Researcher: How does a nanobody grip a surface where charged side chains lie beside small, nonpolar ones? That is the problem at this site on a methyltransferase domain-containing protein from Actinomycetospora.

The target sequence: MSDVLTFSREFVRSPWTTASPWPTSTAACDVALAPLPDHGDPVVLELGAGAGATSAVVQRRLGGRGRHLAVEVNPRLAAVLAARFPAVEVLRDDAVDALAGLAARGERVDLVVSTLPLSLAEDRGFLAAAGALLTPTGALTQVQHSWARLLPWARAAERALHEAFEEVVVSRTIWRNAPPATVTLARRPRR

The starting nanobody: QVQLQESGGGLEQAGDSLRLSCAASGLTLGNYNIGWFRQAPGKEREFVAYISRRLGSTYYTNSVKGRFTISRDNAKNTVYLQMNSLKPEDTAVYYCARIPYVRTPDYTGWKFYWGQGTQVTVSS

A model of the two together, with the target as the first chain:
């Protein structure tokens, strides 16, 4: 059970040392999964699932509820995901192609969690496809290195996110990630 | 000019097989996500199958899994739908489509292009 507001409040109250390493995937995942409700049957779509660090947290949060789809282009990592998490629907595909295909199938999702490069987030077609997949109350969360937000394409991606979504919020730096990370939350896709 | 042309439709008996073809002019089908959709009388157009652009990953609606197979022949610039164990419920106009693709800078990749459709009728 975690909530973006609760998680953010805990960071403020317990100032983590800037020099101390922390378990990176748990802290970043808690922030990225804050929009995921603890009830019902939500549908979660992971983009760039890798070997499944985030997938493990999603599976624990779902507890057998809902659906969990994970997109991973690397065949070895996709095989690892499928073996490790039998309940995850693993899609071995390019993320852009997977979004287009899911939309064409009429799929809807409640949360998109992405660790893909910010350069994809500046693509209006990519964001439009992601927005079309989201339910009206659904959210997109993007995990990125905190230094990556200084790059020119990060600013373009941030502008594109605001054009595609009514609400875009960036977390405080998550120092318990190596390297440190931020999470962007986007909700209410513009129609 | 981009055109998709379906062929291979017809009247079949339940349990029979049929292969639909989708040929294209004005685009290379291997560069796009290509799908088959169908529309039965009085119903909305529904997804049947697709084949992904880069990896050729295939996906099917539940009612056709195990019976239908989508494939692509890039040399012939053609996408196929092999339809086995046909049922009367498969009766529909079948459409080939270029599924919206969002990564082309010229914007041609982000709208559906539909074929004209081919009728498949399965009698009991």
């Amino acid at each position: 059970m975690s909530d973006v507001l609760t998680f953010s409040r805990e960071f403020v109250r317990s100032p983590w040392t800037t020099a101390s390493p922390w378990p990176t995937s748990t802290a970043a995942c808690d922030v990225a999964l804050a929009p995921l409700p603890d009830h019902g049957d939500p549908v979660v779509l992971e983009l760039g699932a890798g070997a499944g660090a985030t997938s493990a947290v999603v599976q624990r949060r779902l507890g057998g509820r809902g659906r969990h789809l994970a997109v991973e282009v690397n065949p070895r990592l996709a095989a690892v995901l499928a073996a490790r998490f039998p309940a995850v629907e693993v899609l071995r595909d390019d993320a852009v192609d997977a979004l287009a295909g899911l939309a064409a199938r009429g799929e809807r999702v409640d949360l998109v969690v992405s660790t893909l490069p910010l350069s994809l987030a500046e693509d209006r077609g990519f964001l439009a496809a992601a927005g079309a997949l989201l339910t009206p109350t659904g959210a997109l969360t993007q995990v990125q290195h905190s230094w990556a937000r200084l790059l020119p394409w990060a600013r373009a991606a941030e502008r594109a996110l605001h054009e595609a979504f009514e609400e875009v919020v960036v977390s405080r730096t998550i120092w318990r990630n190596a390297p440190p990370a931020t999470v962007t939350l986007a909700r209410r896709p513009r129609r | 000019q981009v055109q998709l042309q379906e062929s291979g439709g017809g009247l079949e008996q339940a349990g029979d097989s049929l292969r639909l073809s989708c040929a294209a002019s004005g685009l290379t089908l291997g560069n796009y996500n290509i799908g088959w959709f169908r529309q039965a009388p009085g119903k909305e157009r529904e997804f049947v199958a697709y084949i992904s652009r880069r990896l050729g990953s295939t996906y099917y609606t539940n009612s056709v899994k195990g019976r239908f197979t989508i494939s692509r022949d890039n040399a012939k610039n053609t996408v196929y739908l092999q339809m086995n164990s046909l049922k009367p419920e498969d009766t529909a106009v079948y459409y080939c489509a270029r599924i919206p693709y969002v990564r082309t800078p010229d914007y041609t990749g982000w709208k559906f292009y539909w074929g004209q459709g081919t009728q498949v009728t399965v009698s009991s």

Modeller: Charges need partners once water is displaced, while nonpolar patches need a close fit. In the starting model, the binder's CDR2 lies along the target's Leu91–Arg92 strand and Asp93–Asp94 loop, and all three CDRs touch the helix from Val96 to Arg105. Every structure and outcome here is computed, and none is measured. Numbering is sequential along each chain, with no antibody scheme.

Researcher: The binder's p.Arg54Lys mutant binds about as well as the start. True or false?

Modeller: False; it is predicted to bind better. In CDR2, lysine keeps arginine's packing and salt bridge with target Asp94, and the backbone hydrogen bond to Asp97. Binder Asn33 gains a hydrogen bond to the Asp97 backbone, so the slimmer cation may let its neighbours settle. Lys54 is carried forward.

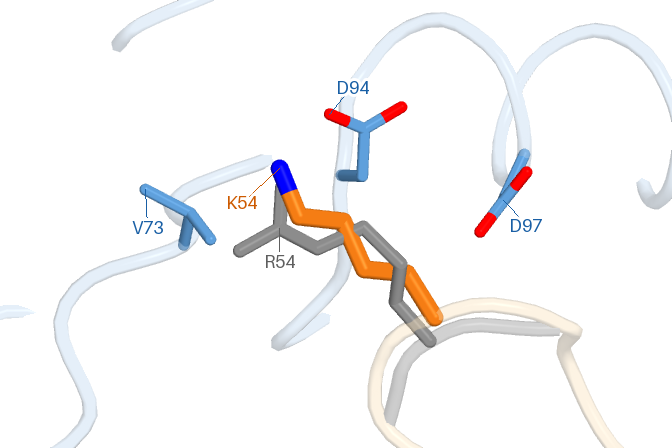
Binder p.Arg54Lys with target Val73, Asp94 and Asp97; in close-ups the old side chain is gray, the new one orange and target residues blue. These views use one predicted model apiece and draw its polar contacts as dashes; the text follows the consensus of the predictions, so the two can differ.

Researcher: What does p.Ser57Gly do to engagement?

Modeller: It probably weakens it greatly against the best design so far. Ser57 in CDR2 hydrogen-bonds to the backbone of target Arg92, whereas glycine only grazes Asp93. The binder shifts, and its Asn33 and Arg53 lose contacts, suggesting that the hydroxyl holds the loop in register.

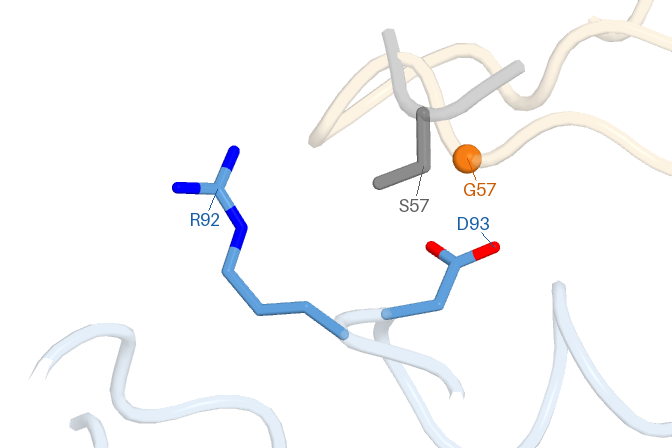
Binder p.Ser57Gly with target Arg92 and Asp93.

Researcher: Does the p.Phe112Met mutant bind more tightly or more loosely than the best design so far?

Modeller: Far more loosely, by prediction. Phe112 in CDR3 rests on target Ala104, but methionine finds no lasting contact. Binder Val102 gains packing on Gly125, while Asn33 and Arg53 lose polar links. A rigid ring may cover the small alanine better than a flexible chain does.

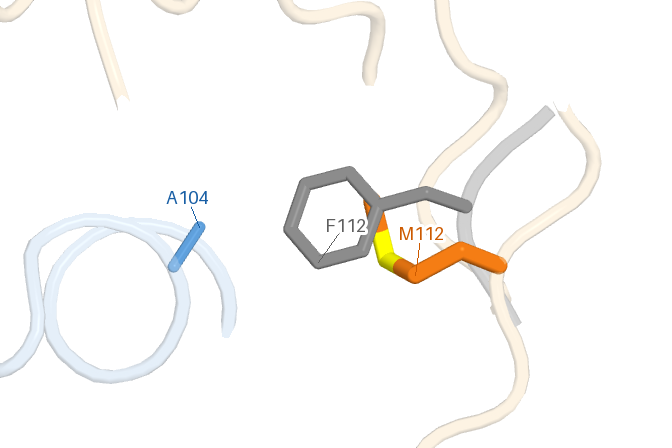
Binder p.Phe112Met with target Ala104.

Researcher: Rate p.Leu55Gly: helps, hurts or neutral?

Modeller: It is predicted to hurt badly. Leu55 in CDR2 packs against target Arg92 and Asp93; even charged residues offer carbon atoms to lean on. Glycine leaves no reliable docking arrangement, perhaps because it removes that packing and loosens the loop.

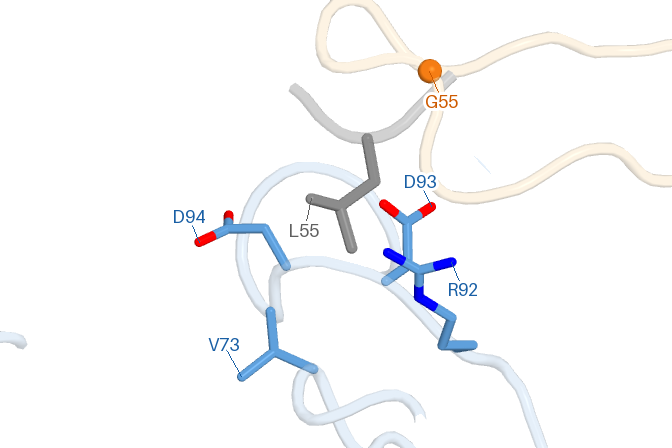
Binder p.Leu55Gly, laid onto the earlier design's pose, with target Val73, Arg92, Asp93 and Asp94.

Researcher: Is p.Leu55Asp an upgrade or a downgrade?

Modeller: A large predicted downgrade, again without a trustworthy pose. Aspartate could in principle pair with target Arg92, but it also brings negative charge near Asp93 and Asp94. Both substitutions remove leucine's nonpolar bulk, which is the likeliest shared cause.

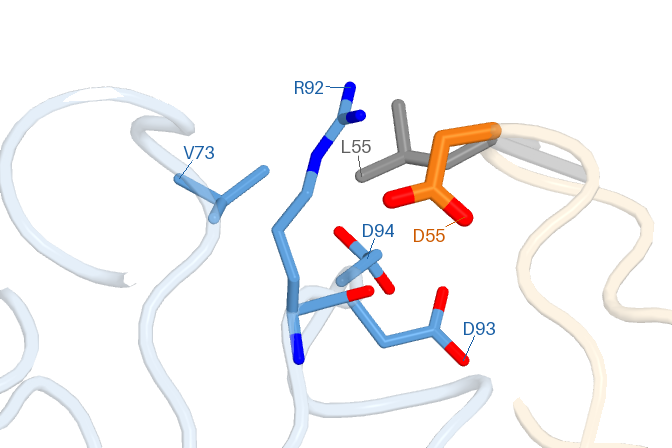
Binder p.Leu55Asp, laid onto the earlier design's pose, with target Val73, Arg92, Asp93 and Asp94.

Researcher: Could p.Tyr101Trp weaken the interaction?

Modeller: Yes, it likely does. Tryptophan at this CDR3 position keeps tyrosine's packing on target Val96 and reaches Gly125 too. However, binder Asn33 loses its hydrogen bond to Asp97, and Arg53 its salt bridge to Asp94. The larger ring may gain surface at the expense of polar pairing elsewhere.

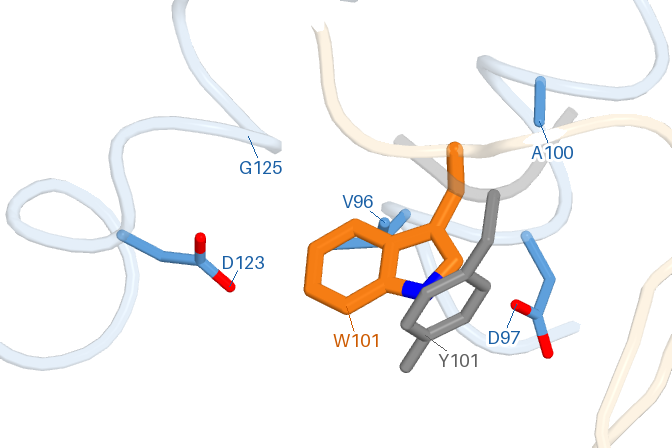
Binder p.Tyr101Trp with target Val96, Asp97, Ala100, Asp123 and Gly125.

Researcher: The p.Tyr59Gln mutant and the best design so far bind about equally. True or false?

Modeller: False; the mutant is predicted to bind better. Tyr59 in CDR2 packs on target Leu91 and hydrogen-bonds to Asp93. Glutamine still touches Leu91, adds packing on Gly101 and Arg105, and hydrogen-bonds to Arg105 instead. Binder Ser52 and Ser57 gain packing, though Asn33, Arg53 and Phe112 give up contacts. The flexible amide seems well suited to spanning strand and helix. Gln59 joins Lys54.

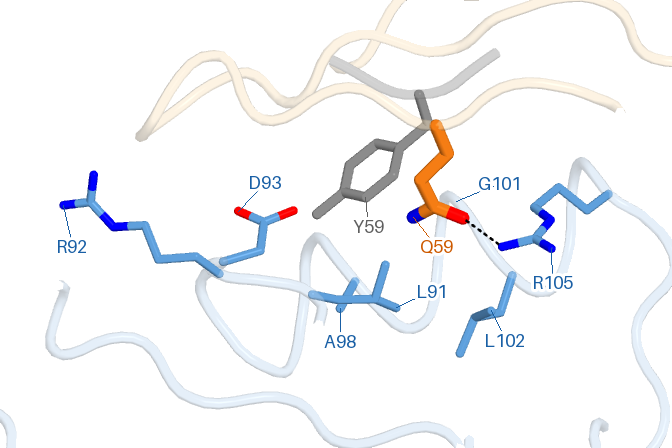
Binder p.Tyr59Gln with target Leu91, Arg92, Asp93, Ala98, Gly101, Leu102 and Arg105.

Researcher: What follows for engagement from p.Arg53Ala?

Modeller: It is probably weaker. Arg53 in CDR2 forms a salt bridge with target Asp97, which alanine scarcely reaches. Binder Gln59 also slips off Leu91. Losing the charge pair is a plausible cause in this design.

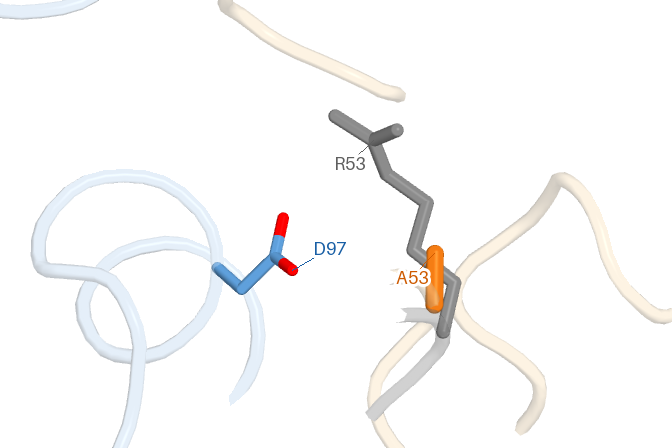
Binder p.Arg53Ala with target Asp97.

Researcher: Is binding tighter or looser with p.Gln59Val?

Modeller: Much looser, the prediction says. Valine retains packing on target Arg105 but loses the hydrogen bond, along with Leu91 and Gly101. Binder Asn33 and Phe112 recover contacts, while Phe47, Tyr50 and Ser52 lose some. A short, branched side chain apparently lacks the reach and polarity needed.

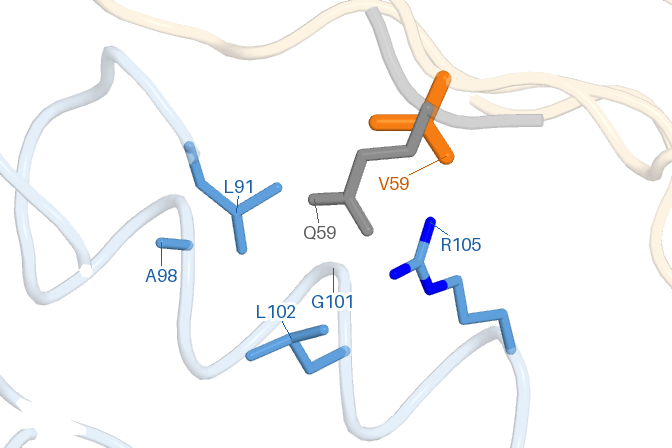
Binder p.Gln59Val with target Leu91, Ala98, Gly101, Leu102 and Arg105.

Researcher: Does p.Ser57His help, hurt or make no difference?

Modeller: It is expected to hurt severely. Serine now packs on target Asp93 as well as bonding to the Arg92 backbone, and with histidine no dependable pose emerges. An imidazole can form hydrogen bonds, but is probably too bulky to sit where the hydroxyl does.

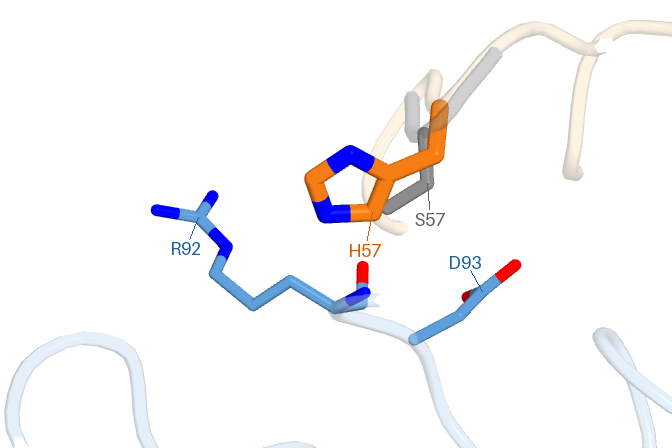
Binder p.Ser57His with target Arg92 and Asp93.

Researcher: Upgrade or downgrade for p.Val102Tyr?

Modeller: A predicted downgrade. Val102 in CDR3 only brushes the target, whereas tyrosine packs on Ala100, Gly125, Ala128 and Ala129. Binder Trp110 and Phe112 gain packing too. Yet Lys54 loses its backbone hydrogen bond to Asp97, and Phe47 and Gln59 lose packing. Filling this space may pull the binder away from its other footholds.

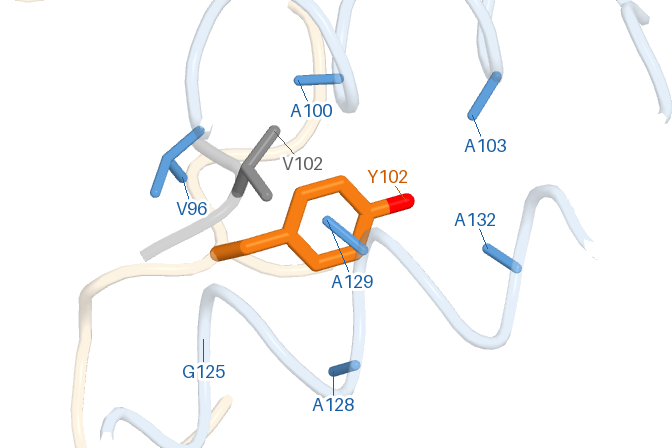
Binder p.Val102Tyr with target Val96, Ala100, Ala103, Gly125, Ala128, Ala129 and Ala132.

Researcher: Might p.Ser57Asp weaken binding?

Modeller: Yes, it likely weakens it a great deal. Serine's contacts with target Arg92 and Asp93 give way to an uncertain pose, and a carboxylate beside Asp93 may be repelled. Taken with glycine and histidine, this suggests that the position needs a small, neutral hydrogen-bonding group.

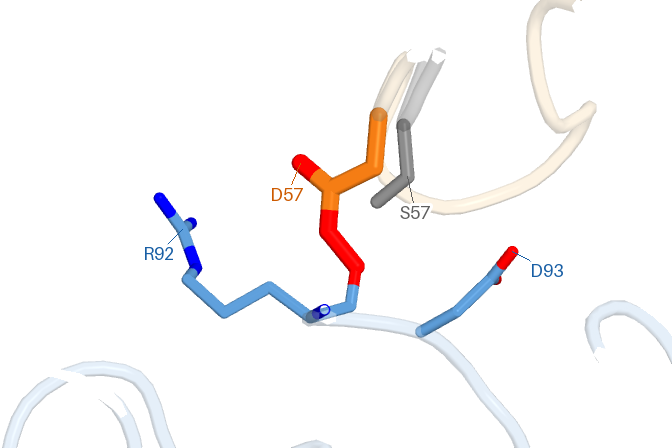
Binder p.Ser57Asp with target Arg92 and Asp93.

Researcher: True or false: p.Asn33Tyr leaves binding about the same?

Modeller: False; predicted binding is far worse. Asn33 in CDR1 sits against target Asp97, and the tyrosine mutant cannot be placed with confidence. Binder CDR2 residues also gather around that aspartate, so there may be no room for a ring.

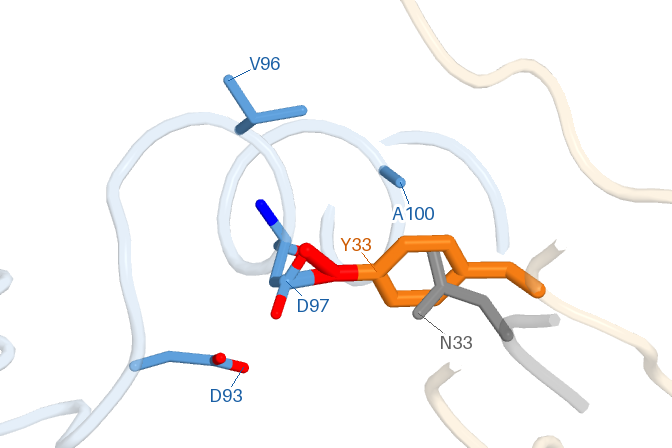
Binder p.Asn33Tyr with target Asp93, Val96, Asp97 and Ala100.

Researcher: How should p.Ile34Val affect engagement?

Modeller: There is probably no real change. Neither residue at this CDR1 position keeps in touch with the target, and removing a methylene while staying branched and nonpolar seems tolerated. Ile34 stays.

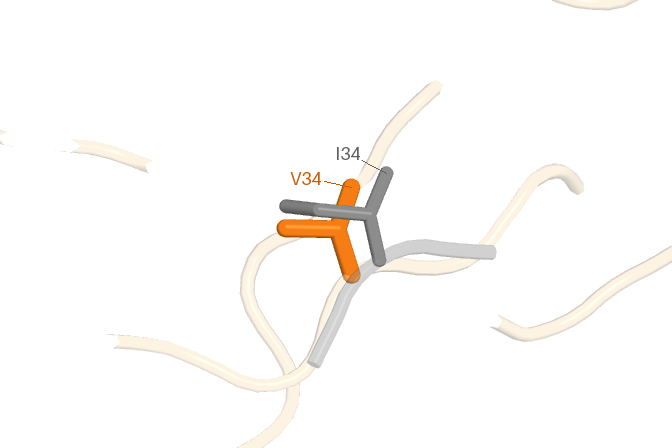
Binder p.Ile34Val, with no target residue close enough to draw.

Researcher: Does p.Ser52Lys tighten or loosen the hold?

Modeller: It is predicted to loosen it greatly. Ser52 in CDR2 hydrogen-bonds to target Asp93 and packs on Asp97. A cation might seem attractive between these acids, but lysine yields no convincing pose. The space probably suits a short hydroxyl better than a long chain.

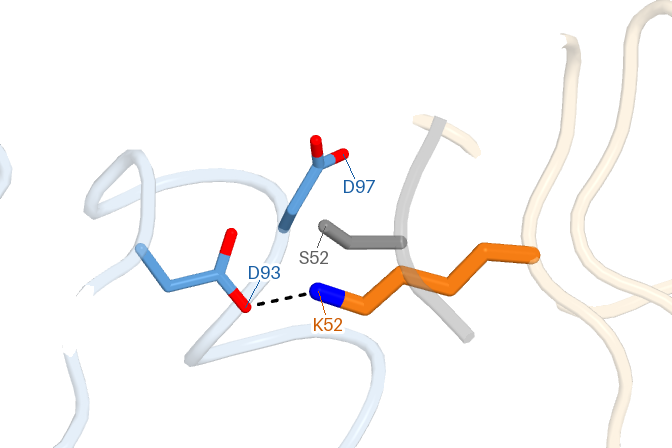
Binder p.Ser52Lys with target Asp93 and Asp97.

Researcher: How does p.Gln59Phe rate: helpful, harmful or neutral?

Modeller: Very harmful, by prediction. Phenylalanine packs on target Leu91 and Arg105, but loses Gly101 and the hydrogen bond. The binder moves, and its Tyr50 loses a bond to the Asp97 backbone as Asn33 gains one. Tyrosine and glutamine each hydrogen-bond to the target from here, while valine and phenylalanine cannot, so a polar tip appears to matter.

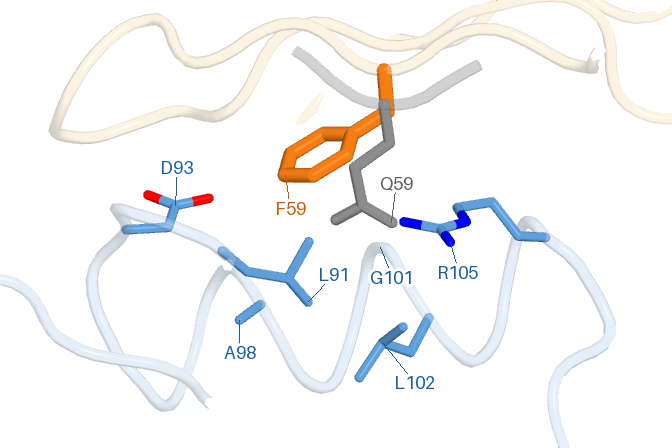
Binder p.Gln59Phe with target Leu91, Asp93, Ala98, Gly101, Leu102 and Arg105.

Researcher: Is p.Asp106Gly a step up or a step down?

Modeller: A predicted step up, although neither residue at this CDR3 position steadily touches the target. The pose shifts: binder Asn33 packs on Ala100, framework Phe37 reaches Ala104, and Tyr50 hydrogen-bonds to the Gly101 backbone. Gln59 leaves Leu91, and Ile99 leaves Ala100. The effect looks indirect, perhaps from a freer loop or the removal of a negative charge; the contacts cannot say which. Gly106 is kept alongside Lys54 and Gln59.

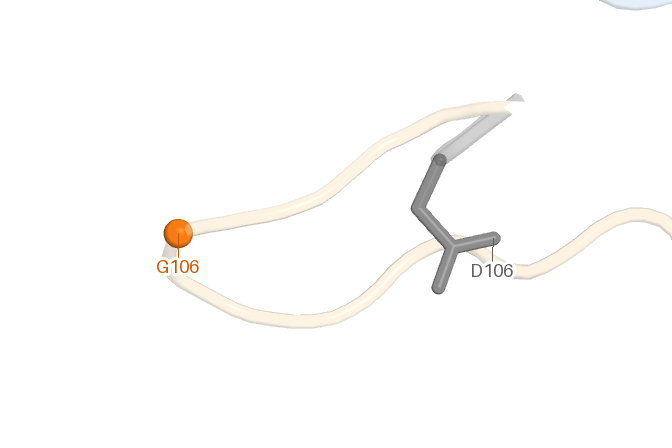
Binder p.Asp106Gly, the old binder laid onto the new pose, with no target residue close enough to draw.

Researcher: With Gly106 in place, could p.Arg53Ala weaken the interaction?

Modeller: Unlikely; it should stay similar. Alanine again gives up the salt bridge and barely reaches target Asp97. Binder Gln59 regains Leu91, while Tyr50, Tyr101 and Arg103 lose contacts. These changes do not clearly explain why the cost seen earlier disappears, but the bridge's value seems to depend on the surrounding design. Arg53 is retained.

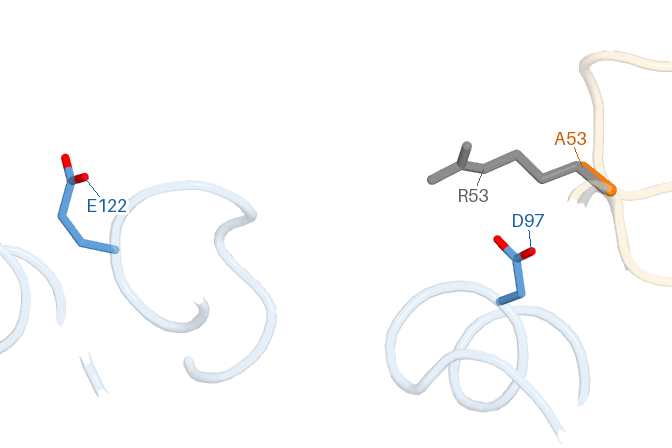
Binder p.Arg53Ala with target Asp97 and Glu122.

Researcher: Which design is best overall?

Modeller: The one combining p.Arg54Lys, p.Tyr59Gln and p.Asp106Gly. It has a confidently modelled interface and is predicted to bind far better than the start.

Its sequence: QVQLQESGGGLEQAGDSLRLSCAASGLTLGNYNIGWFRQAPGKEREFVAYISRKLGSTQYTNSVKGRFTISRDNAKNTVYLQMNSLKPEDTAVYYCARIPYVRTPGYTGWKFYWGQGTQVTVSS

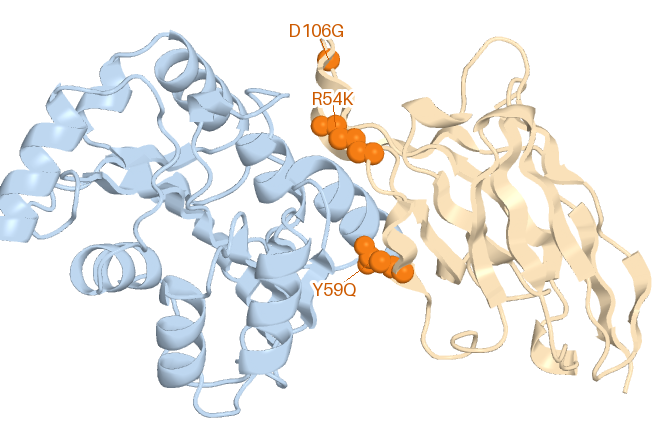
The whole final complex, with the target pale blue, the binder pale orange and side chains that differ from the start as orange spheres.

Researcher: What does this target want from a binder?

Modeller: The predictions favor a closely fitted CDR2. That means small hydroxyls at binder positions 52 and 57, bonding to target Asp93 and the Arg92 backbone, and leucine's nonpolar bulk at 55. They favor lysine at 54, paired with Asp94 and Glu122, and glutamine's flexible amide at 59, bonded to Arg105. Arg53 pairs with Asp97 but appears dispensable in the final design.

Along the helix, they favor compact Asn33 at Asp97 and the ring of Phe112 on Ala104, with glycine at 106 away from the contact surface. In the final model, binder Tyr50 bonds to the helix backbone, Phe37, Phe47, Tyr101 and Trp110 cover alanine-rich surface, and Arg103 pairs with Glu163, though most of these positions are untested.

They disfavor bulk at 33, 52 and 57, glycine or aspartate at 55 and 57, and purely nonpolar side chains at 59. Larger residues at 101 and 102 also fare worse: touching more of the target brings no predicted benefit there, probably because it disturbs polar contacts elsewhere.